# Reshaping a minibinder for a stress-response A/B barrel protein

The target is the stress-response A/B barrel domain-containing protein from Peptostreptococcus.

Target sequence: MKHIVLFKFEDRDCLDKVDRLLEETYEKLENTHKVIEGYKFSINCLEDKENNMDIILFVDLASSEALPAYINHPDHQEVLAKLKSLGLKDKSVIDIH

Starting minibinder: GSPAEAIDENMEEVPAAKPGPYKALMALDKGKLNVAIFESENGEEEEPVAAFSIPADMSQEELDALAEKMKEKYGVEFIVVDSEQ

A model of the two together, with the target as the first chain:
Amino acid sequence: MKHIVLFKFEDRDCLDKVDRLLEETYEKLENTHKVIEGYKFSINCLEDKENNMDIILFVDLASSEALPAYINHPDHQEVLAKLKSLGLKDKSVIDIH
Amino acid sequence: GSPAEAIDENMEEVPAAKPGPYKALMALDKGKLNVAIFESENGEEEEPVAAFSIPADMSQEELDALAEKMKEKYGVEFIVVDSEQ
């Protein structure tokens, strides 16, 4: 299963911090906690316009049955709270089973 | 239509420094059309490139038709997925 998350922030000035936060968190989710099979993310190449997201995060999961362990993991919940404090405005999801 | 114009505008902005092949995913969720664009080669890692989310009031059938239209226009596979769980 591929779990794709799109993030939009109020201001792109936070993206350097978001980059470091996501790298640190998802490295541990993969390698320490082992609740995901892999991840990658990038800063959107599109300009900062209303409909353009800012971050594209790909999360690889073993199956859809692995989603609850990832979603409910304390580190995942904590990173979402930190993203909100950095100005997370919108979050959208695309799932491929 | 507005969704087609939004795709056209964003396809113009995709940087030439990362030439394809590209694929795109399209999903309807909570009154929005979510689009993610990535580099894809058979058997290679997928590299995310761009994404946007557009207010959209369309049916699944209309989305399927839009994806076929965009595939023919850009020569890029637009894959419709169901993002509801």

Every structure and binding change here is a computational prediction, unconfirmed by measurement.

## The fourth strand and the charged contacts

The first mutant is K32L+F52R. The binder's Lys32 forms a salt bridge with target Asp90, while its Phe52 only grazes the target. Carrying both swaps, the binder is probably weaker than the starting design. Its Arg52 settles against target Asn51 and Asn52, but the salt bridge goes, as does a backbone hydrogen bond from binder Val49 to target Cys45. Either loss could matter.

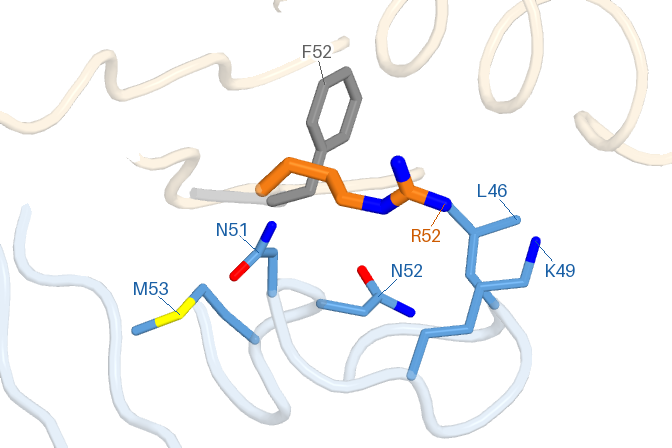
F52R near target Leu46, Asn51 and Asn52, with the old side chain gray, the new one orange and target residues blue. The close-ups each come from a single predicted structure, whose polar contacts are dashed; the description keeps to bonds found in a majority of the models.

A51S+F52Y changes that phenylalanine and its neighbor Ala51, which nestles among target Leu6, Met53 and Ile56. In terms of predicted binding, this is a step backward. Binder Ser51 keeps its backbone hydrogen bonds but no longer packs against target Met53, and binder Tyr52 meets target Asn51. A hydroxyl at position 51 may suit these greasy surroundings poorly.

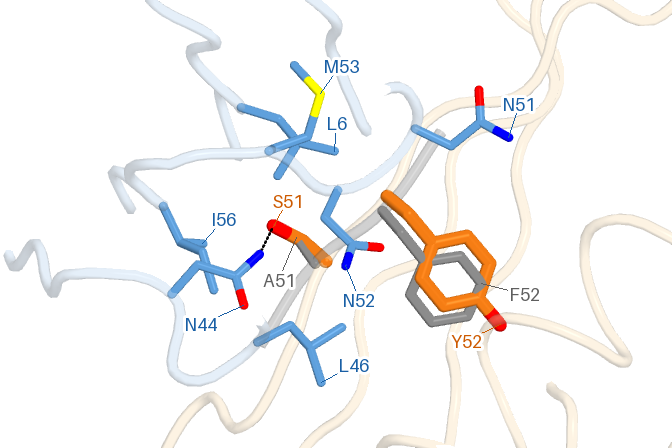
A51S+F52Y among target Leu6, Asn51, Met53 and Ile56.

E47V+Q85N replaces binder Glu47, which pairs with target Lys40, and binder Gln85, which brushes target Asp95. Were the binder to take on both, the expected result would be little change in binding. Its Val47 finds no steady partner, and its Glu45 also lets go of target Lys40, suggesting that these salt bridges are dispensable.

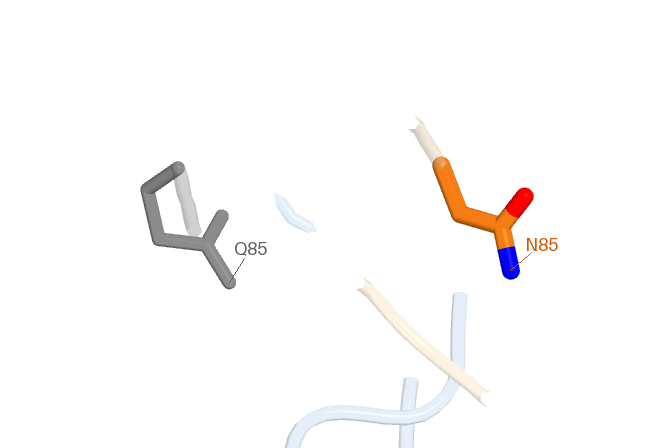
Q85N, with the old binder laid onto the new pose and no target residue close enough to draw.

E13I+F52W alters binder Phe52 along with Glu13, a helix residue that rests on target Leu46, hydrogen-bonds to the backbone of target Glu47 and pairs with target Lys49. This binder is predicted to engage the target far less tightly. It cannot be placed reliably, so contacts offer no explanation.

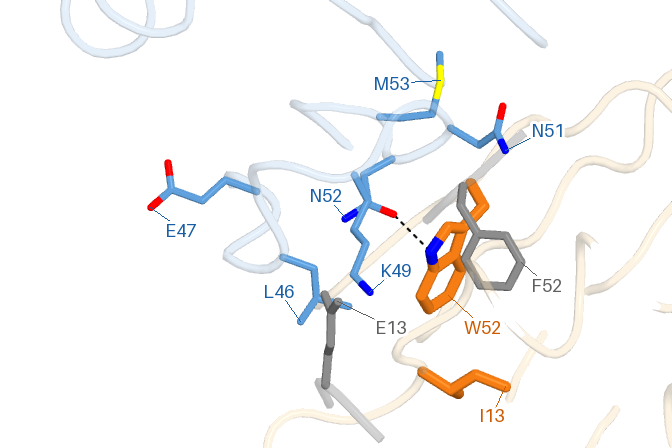
E13I+F52W near target Leu46, Glu47, Lys49 and Asn52.

V49Y+S53Y+Q85N changes the binder's terminal Gln85 plus Val49 and Ser53, whose backbones bond to target Cys45 and Asn51. The mutant should, by prediction, bind much less tightly. Its position is uncertain, but tyrosines could crowd a strand that must approach the target backbone to backbone.

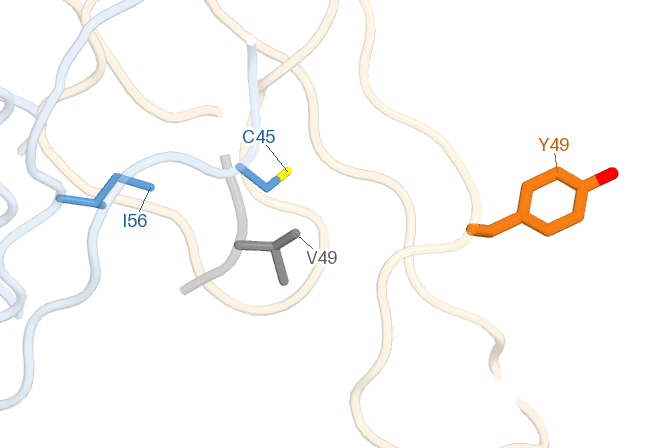
V49Y laid onto the earlier design's pose, beside target Cys45 and Ile56.

F38W+A51N enlarges binder Phe38, which leans on target Phe58, and the snugly held Ala51. Basically, the pair pushes predicted binding sharply downward. No dependable arrangement emerges; asparagine may be too large and polar for the alanine's niche.

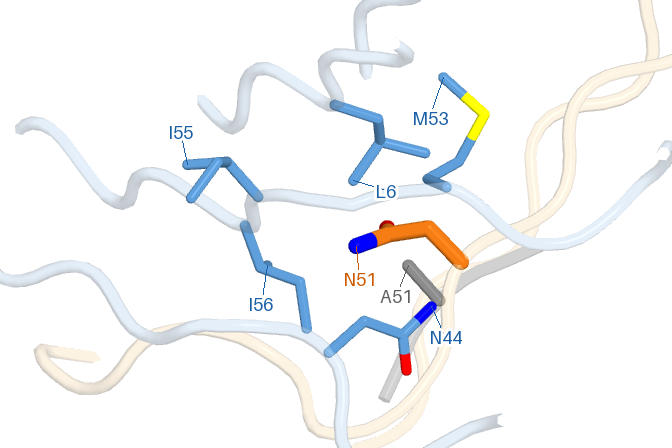
A51N laid onto the earlier design's pose, among target Leu6, Met53 and Ile56.

## The sheet face and its flanks

In N10K+L25F+S53T, the outgoing Asn10 touches target Leu46, Leu25 lies against target Ile94 and Ile96, and Ser53 shares a backbone bond with target Asn51. Carrying these swaps, the binder is predicted to be far stronger, and it becomes the best design so far, the base for the next mutants.

Binder Phe25 keeps the leucine's partners and also reaches target Ile4, as binder Phe38 now does. The new Lys10 hydrogen-bonds to target Asn52, and Thr53 preserves the backbone bond. Broader hydrophobic coverage is a plausible reason, though no swap is tested alone. Salt bridges to target Lys40 vanish, again suggesting they matter little.

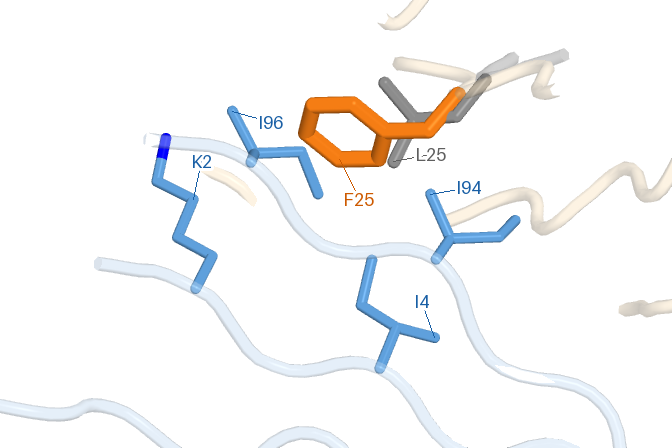
L25F beside target Lys2, Ile4, Ile94 and Ile96.

N34D+P55W replaces binder Asn34, which rests on target Ile94, and binder Pro55, which skims target Asn51. In terms of predicted binding, it is a large step backward. The complex is too uncertain to read, but a charge beside isoleucine and a bulky ring replacing proline could each be costly.

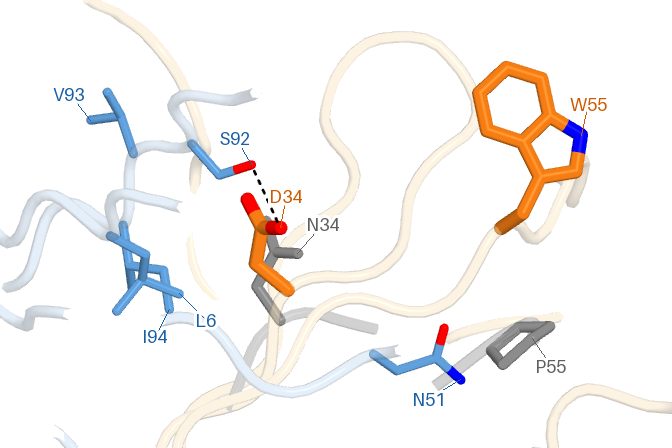
N34D+P55W near target Asn51, Ser92 and Ile94.

E13Y+V49T+F52Y faces a target loop. In the best design so far, Glu13 pairs with target Lys49, Val49 bonds to the backbone of target Cys45, and both Glu13 and Phe52 touch target Leu46. Were the binder to take on these swaps, the computed result would be a heavy loss of binding. The replacements make only glancing contact, suggesting that the grip on this loop has loosened.

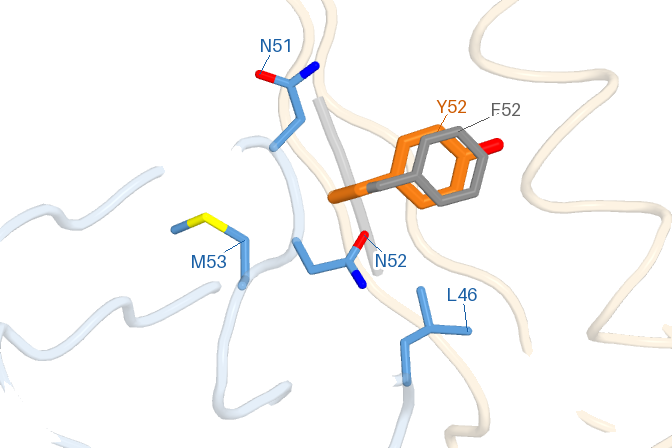
F52Y beside target Leu46, Asn51, Asn52 and Met53.

K32L+P48Q+P55A removes binder Lys32, the partner of target Asp90 and Ser92, along with the peripheral Pro55. It also replaces binder Pro48, seated against target Lys40, Phe41, Ser42 and Ile56. This binder is expected to engage the target far less tightly. No trustworthy placement is found, though losing the rigid, well-packed Pro48 is one possible cause.

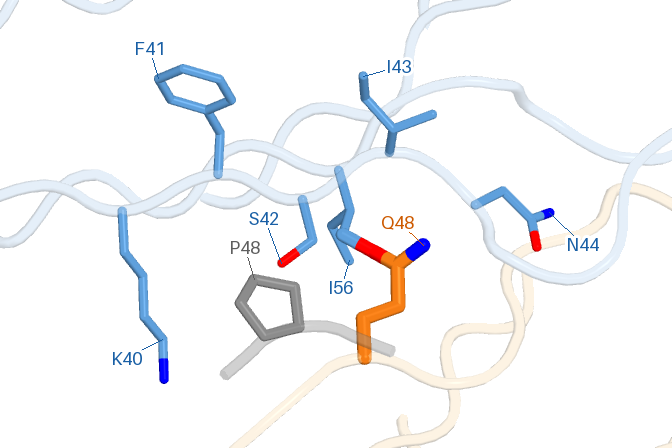
P48Q beside target Lys40, Phe41, Ser42 and Ile56.

## Around binder Ala51

N34L+A51N changes binder Asn34, beside target Ile94, and binder Ala51, whose backbone bonds to target Asn44 and Met53. The mutant is expected to bind much less tightly than the best design so far. Its contacts cannot be assigned, but it shares A51N with an earlier steep loss, hinting at limited room there.

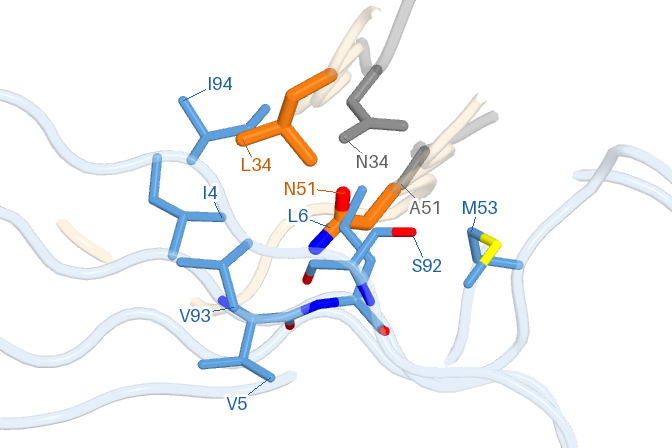
N34L+A51N laid onto the earlier design's pose, near target Leu6, Met53 and Ile94.

K32L+A51Q takes away the lysine paired with target Asp90 and lengthens the alanine facing target Leu6. Basically, it drives modelled binding far downward. The binding geometry is unresolved; a missing salt bridge and an overcrowded niche may both contribute.

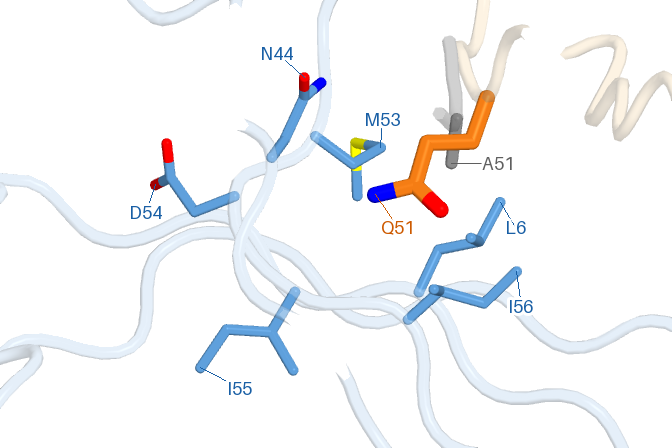
A51Q among target Leu6, Asn44, Met53 and Ile56.

## The helix and the third strand

E13R+E46L reverses the charge of binder Glu13, the partner of target Lys49, and replaces binder Glu46, whose backbone bonds to target Lys40. Carrying both, the binder is predicted to be weaker. Its Arg13 still touches target Leu46 and gains a salt bridge with target Asp48, while the new leucine keeps the backbone bond. Elsewhere, binder Phe52 slips off target Leu46 and binder Lys32 loses target Ser92, which may outweigh the new pairing.

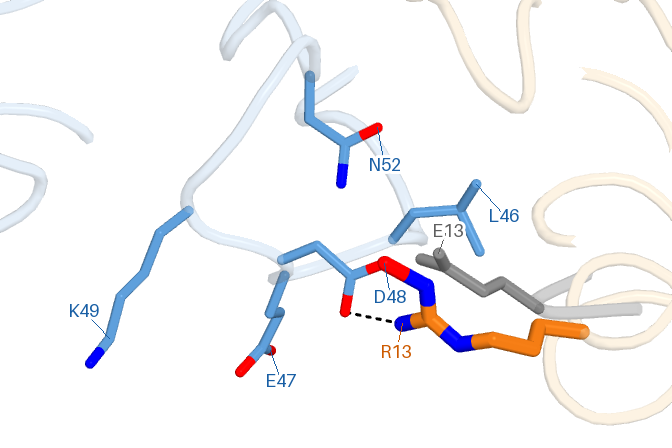
E13R near target Leu46, Asp48 and Lys49.

E13S+E45P+T53E changes binder Glu13 again, plus Thr53, backbone-bonded to target Asn51, and Glu45, which pairs with target Lys2 and contacts target Phe58 and Lys40. In terms of predicted binding, it is neither a clear gain nor a loss, and it is not kept. Binder Ser13 hardly reaches the target, Pro45 stays against target Lys2 and Phe58, and Glu53 sits near the like-charged target Asp90. A new salt bridge from binder Glu46 to target Lys40 may help offset the costs.

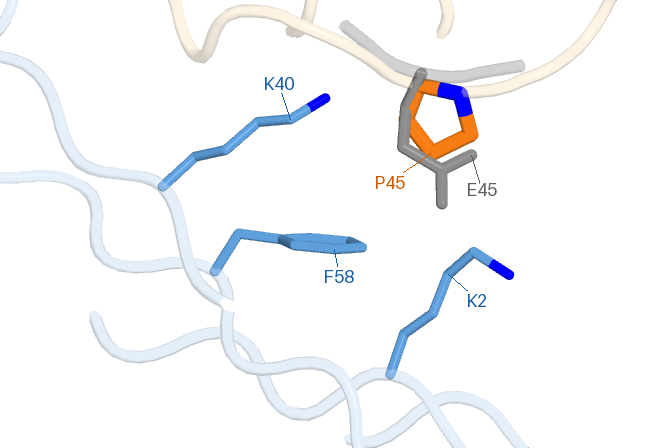
E45P beside target Lys2, Lys40 and Phe58.

E45Q+A51P neutralizes that same Glu45 and replaces the binder's backbone-bonded Ala51. Were the binder to take on both, the predicted result would be a large loss of binding. No reliable pose is available, but proline lacks an amide hydrogen and could disrupt the backbone pairing with the target.

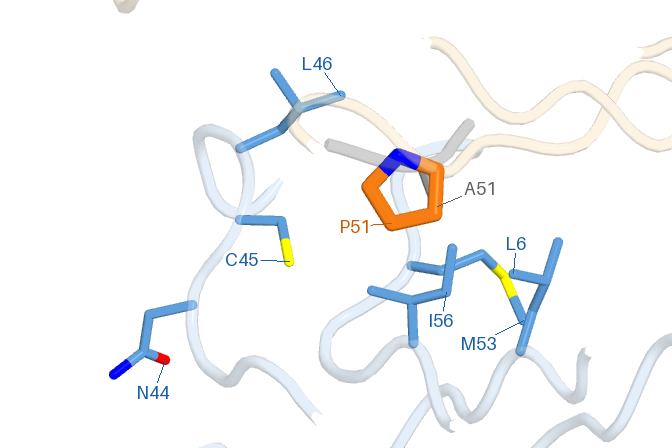
A51P among target Leu6, Asn44, Met53 and Ile56.

P15L+E45P replaces binder Pro15, which touches target Cys45, and binder Glu45, paired with target Lys2. The binder bearing them is predicted to engage the target more tightly, and it becomes the best design so far. Its Leu15 has no lasting target contact, Pro45 rests on target Lys2, Lys10 reaches target Leu46, and Glu46 pairs with target Lys40. Removing a helix proline may let the helix settle better, but the contacts do not single out a cause.

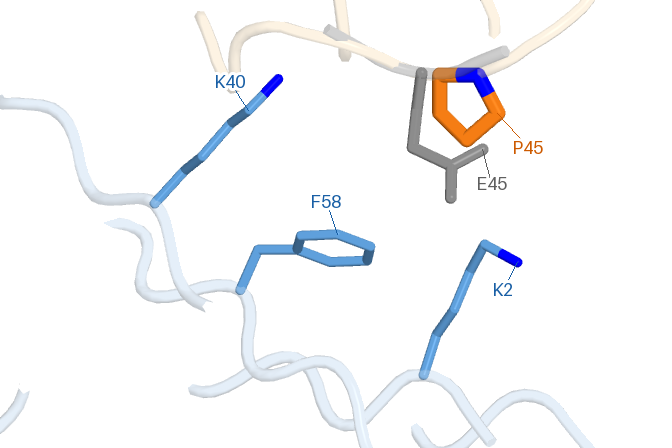
E45P with target Lys2, Lys40 and Phe58.

## Around target Ile4 and Ile94

F38W+E46W replaces binder Phe38, lying against target Ile4 and Phe58, and binder Glu46, paired with target Lys40. The mutant should, by prediction, bind far less tightly. Binder Trp38 keeps the same partners, while Trp46 trades the salt bridge for a backbone hydrogen bond and Val49 stops packing against target Cys45. These changes hardly explain so large a drop; the extra bulk may strain the fit.

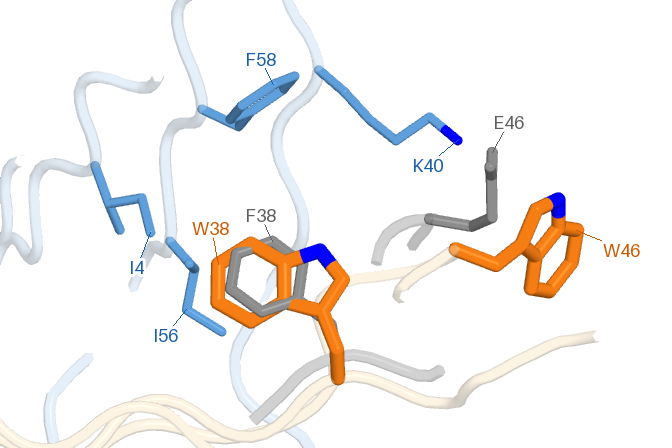
F38W+E46W near target Ile4, Lys40, Ile56 and Phe58.

F25L+T53S restores starting residues in place of binder Phe25, which spans target Ile4 and Ile96, and binder Thr53, which now touches target Met53. Basically, this pushes computed binding steeply downward. Binder Ser53 gains a hydrogen bond to target Ser92 but loses target Met53, and neither binder Leu25 nor Phe38 holds target Ile4. That supports a role for hydrophobic coverage, without separating the two swaps.

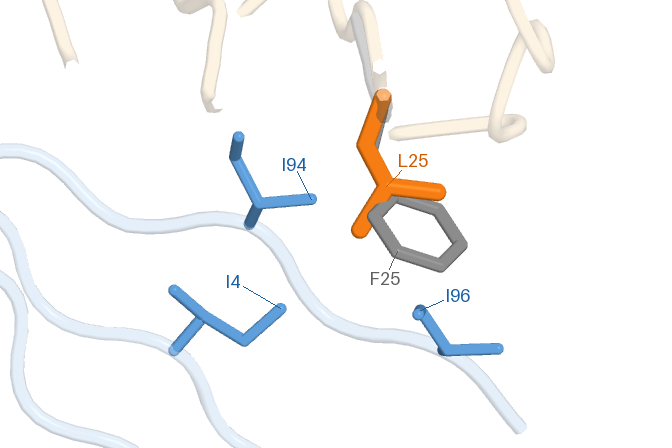
F25L beside target Ile4, Ile94 and Ile96.

A6V+A27L enlarges binder Ala6, which has no regular target contact, and binder Ala27, which touches target Ile94. Carrying both, the binder is predicted to be stronger, and the swaps are kept. Its Val6 only brushes target Asn51, while Leu27 stays against target Ile94. Leucine may cover that isoleucine more fully, though a contribution from valine cannot be excluded.

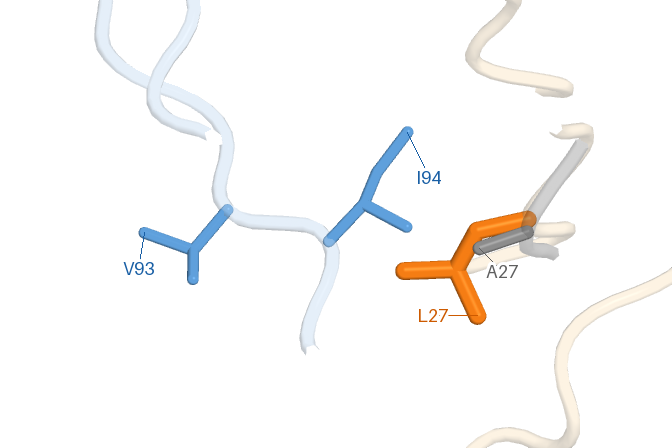
A27L beside target Val93 and Ile94.

## The whole interface

The best design overall carries A6V+N10K+P15L+L25F+A27L+E45P+S53T. It is predicted to bind far better than the start, with a confidently modelled interface.

Final sequence: GSPAEVIDEKMEEVLAAKPGPYKAFMLLDKGKLNVAIFESENGEPEEPVAAFTIPADMSQEELDALAEKMKEKYGVEFIVVDSEQ

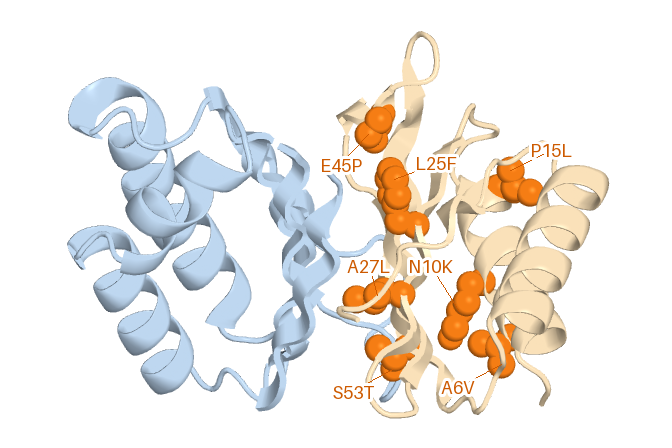
The final complex, with the target pale blue, the binder pale orange and side chains that differ from the start as orange spheres.

The predictions favor a binder whose fourth strand lies close to the target, with Val49, Ala51 and Thr53 making backbone bonds to target Cys45, Met53 and Asn51. Position 51 appears to need a small, nonpolar side chain: every mutant with serine, asparagine, glutamine or proline there fares worse, although each carries another swap. Nearby, the favored designs keep Pro48 against the target's strand and Phe52 against target Leu46.

On the sheet face, the predictions favor hydrophobic cover for target Ile4, Phe58, Ile94 and Ile96, supplied by binder Phe25, Leu27 and Phe38. Around it, they favor binder Lys32 opposite target Asp90 and binder Lys10 reaching target Asn51 and Asn52. The salt bridges from the binder's original Glu45 and Glu47 look expendable.

What the predictions discourage is crowding the fourth strand, stripping the charge from binder Lys32 and adding bulk indiscriminately, since every mutant that introduces tryptophan or tyrosine loses ground. Larger side chains seem most useful where they extend existing hydrophobic contact and leave the backbone pairing intact.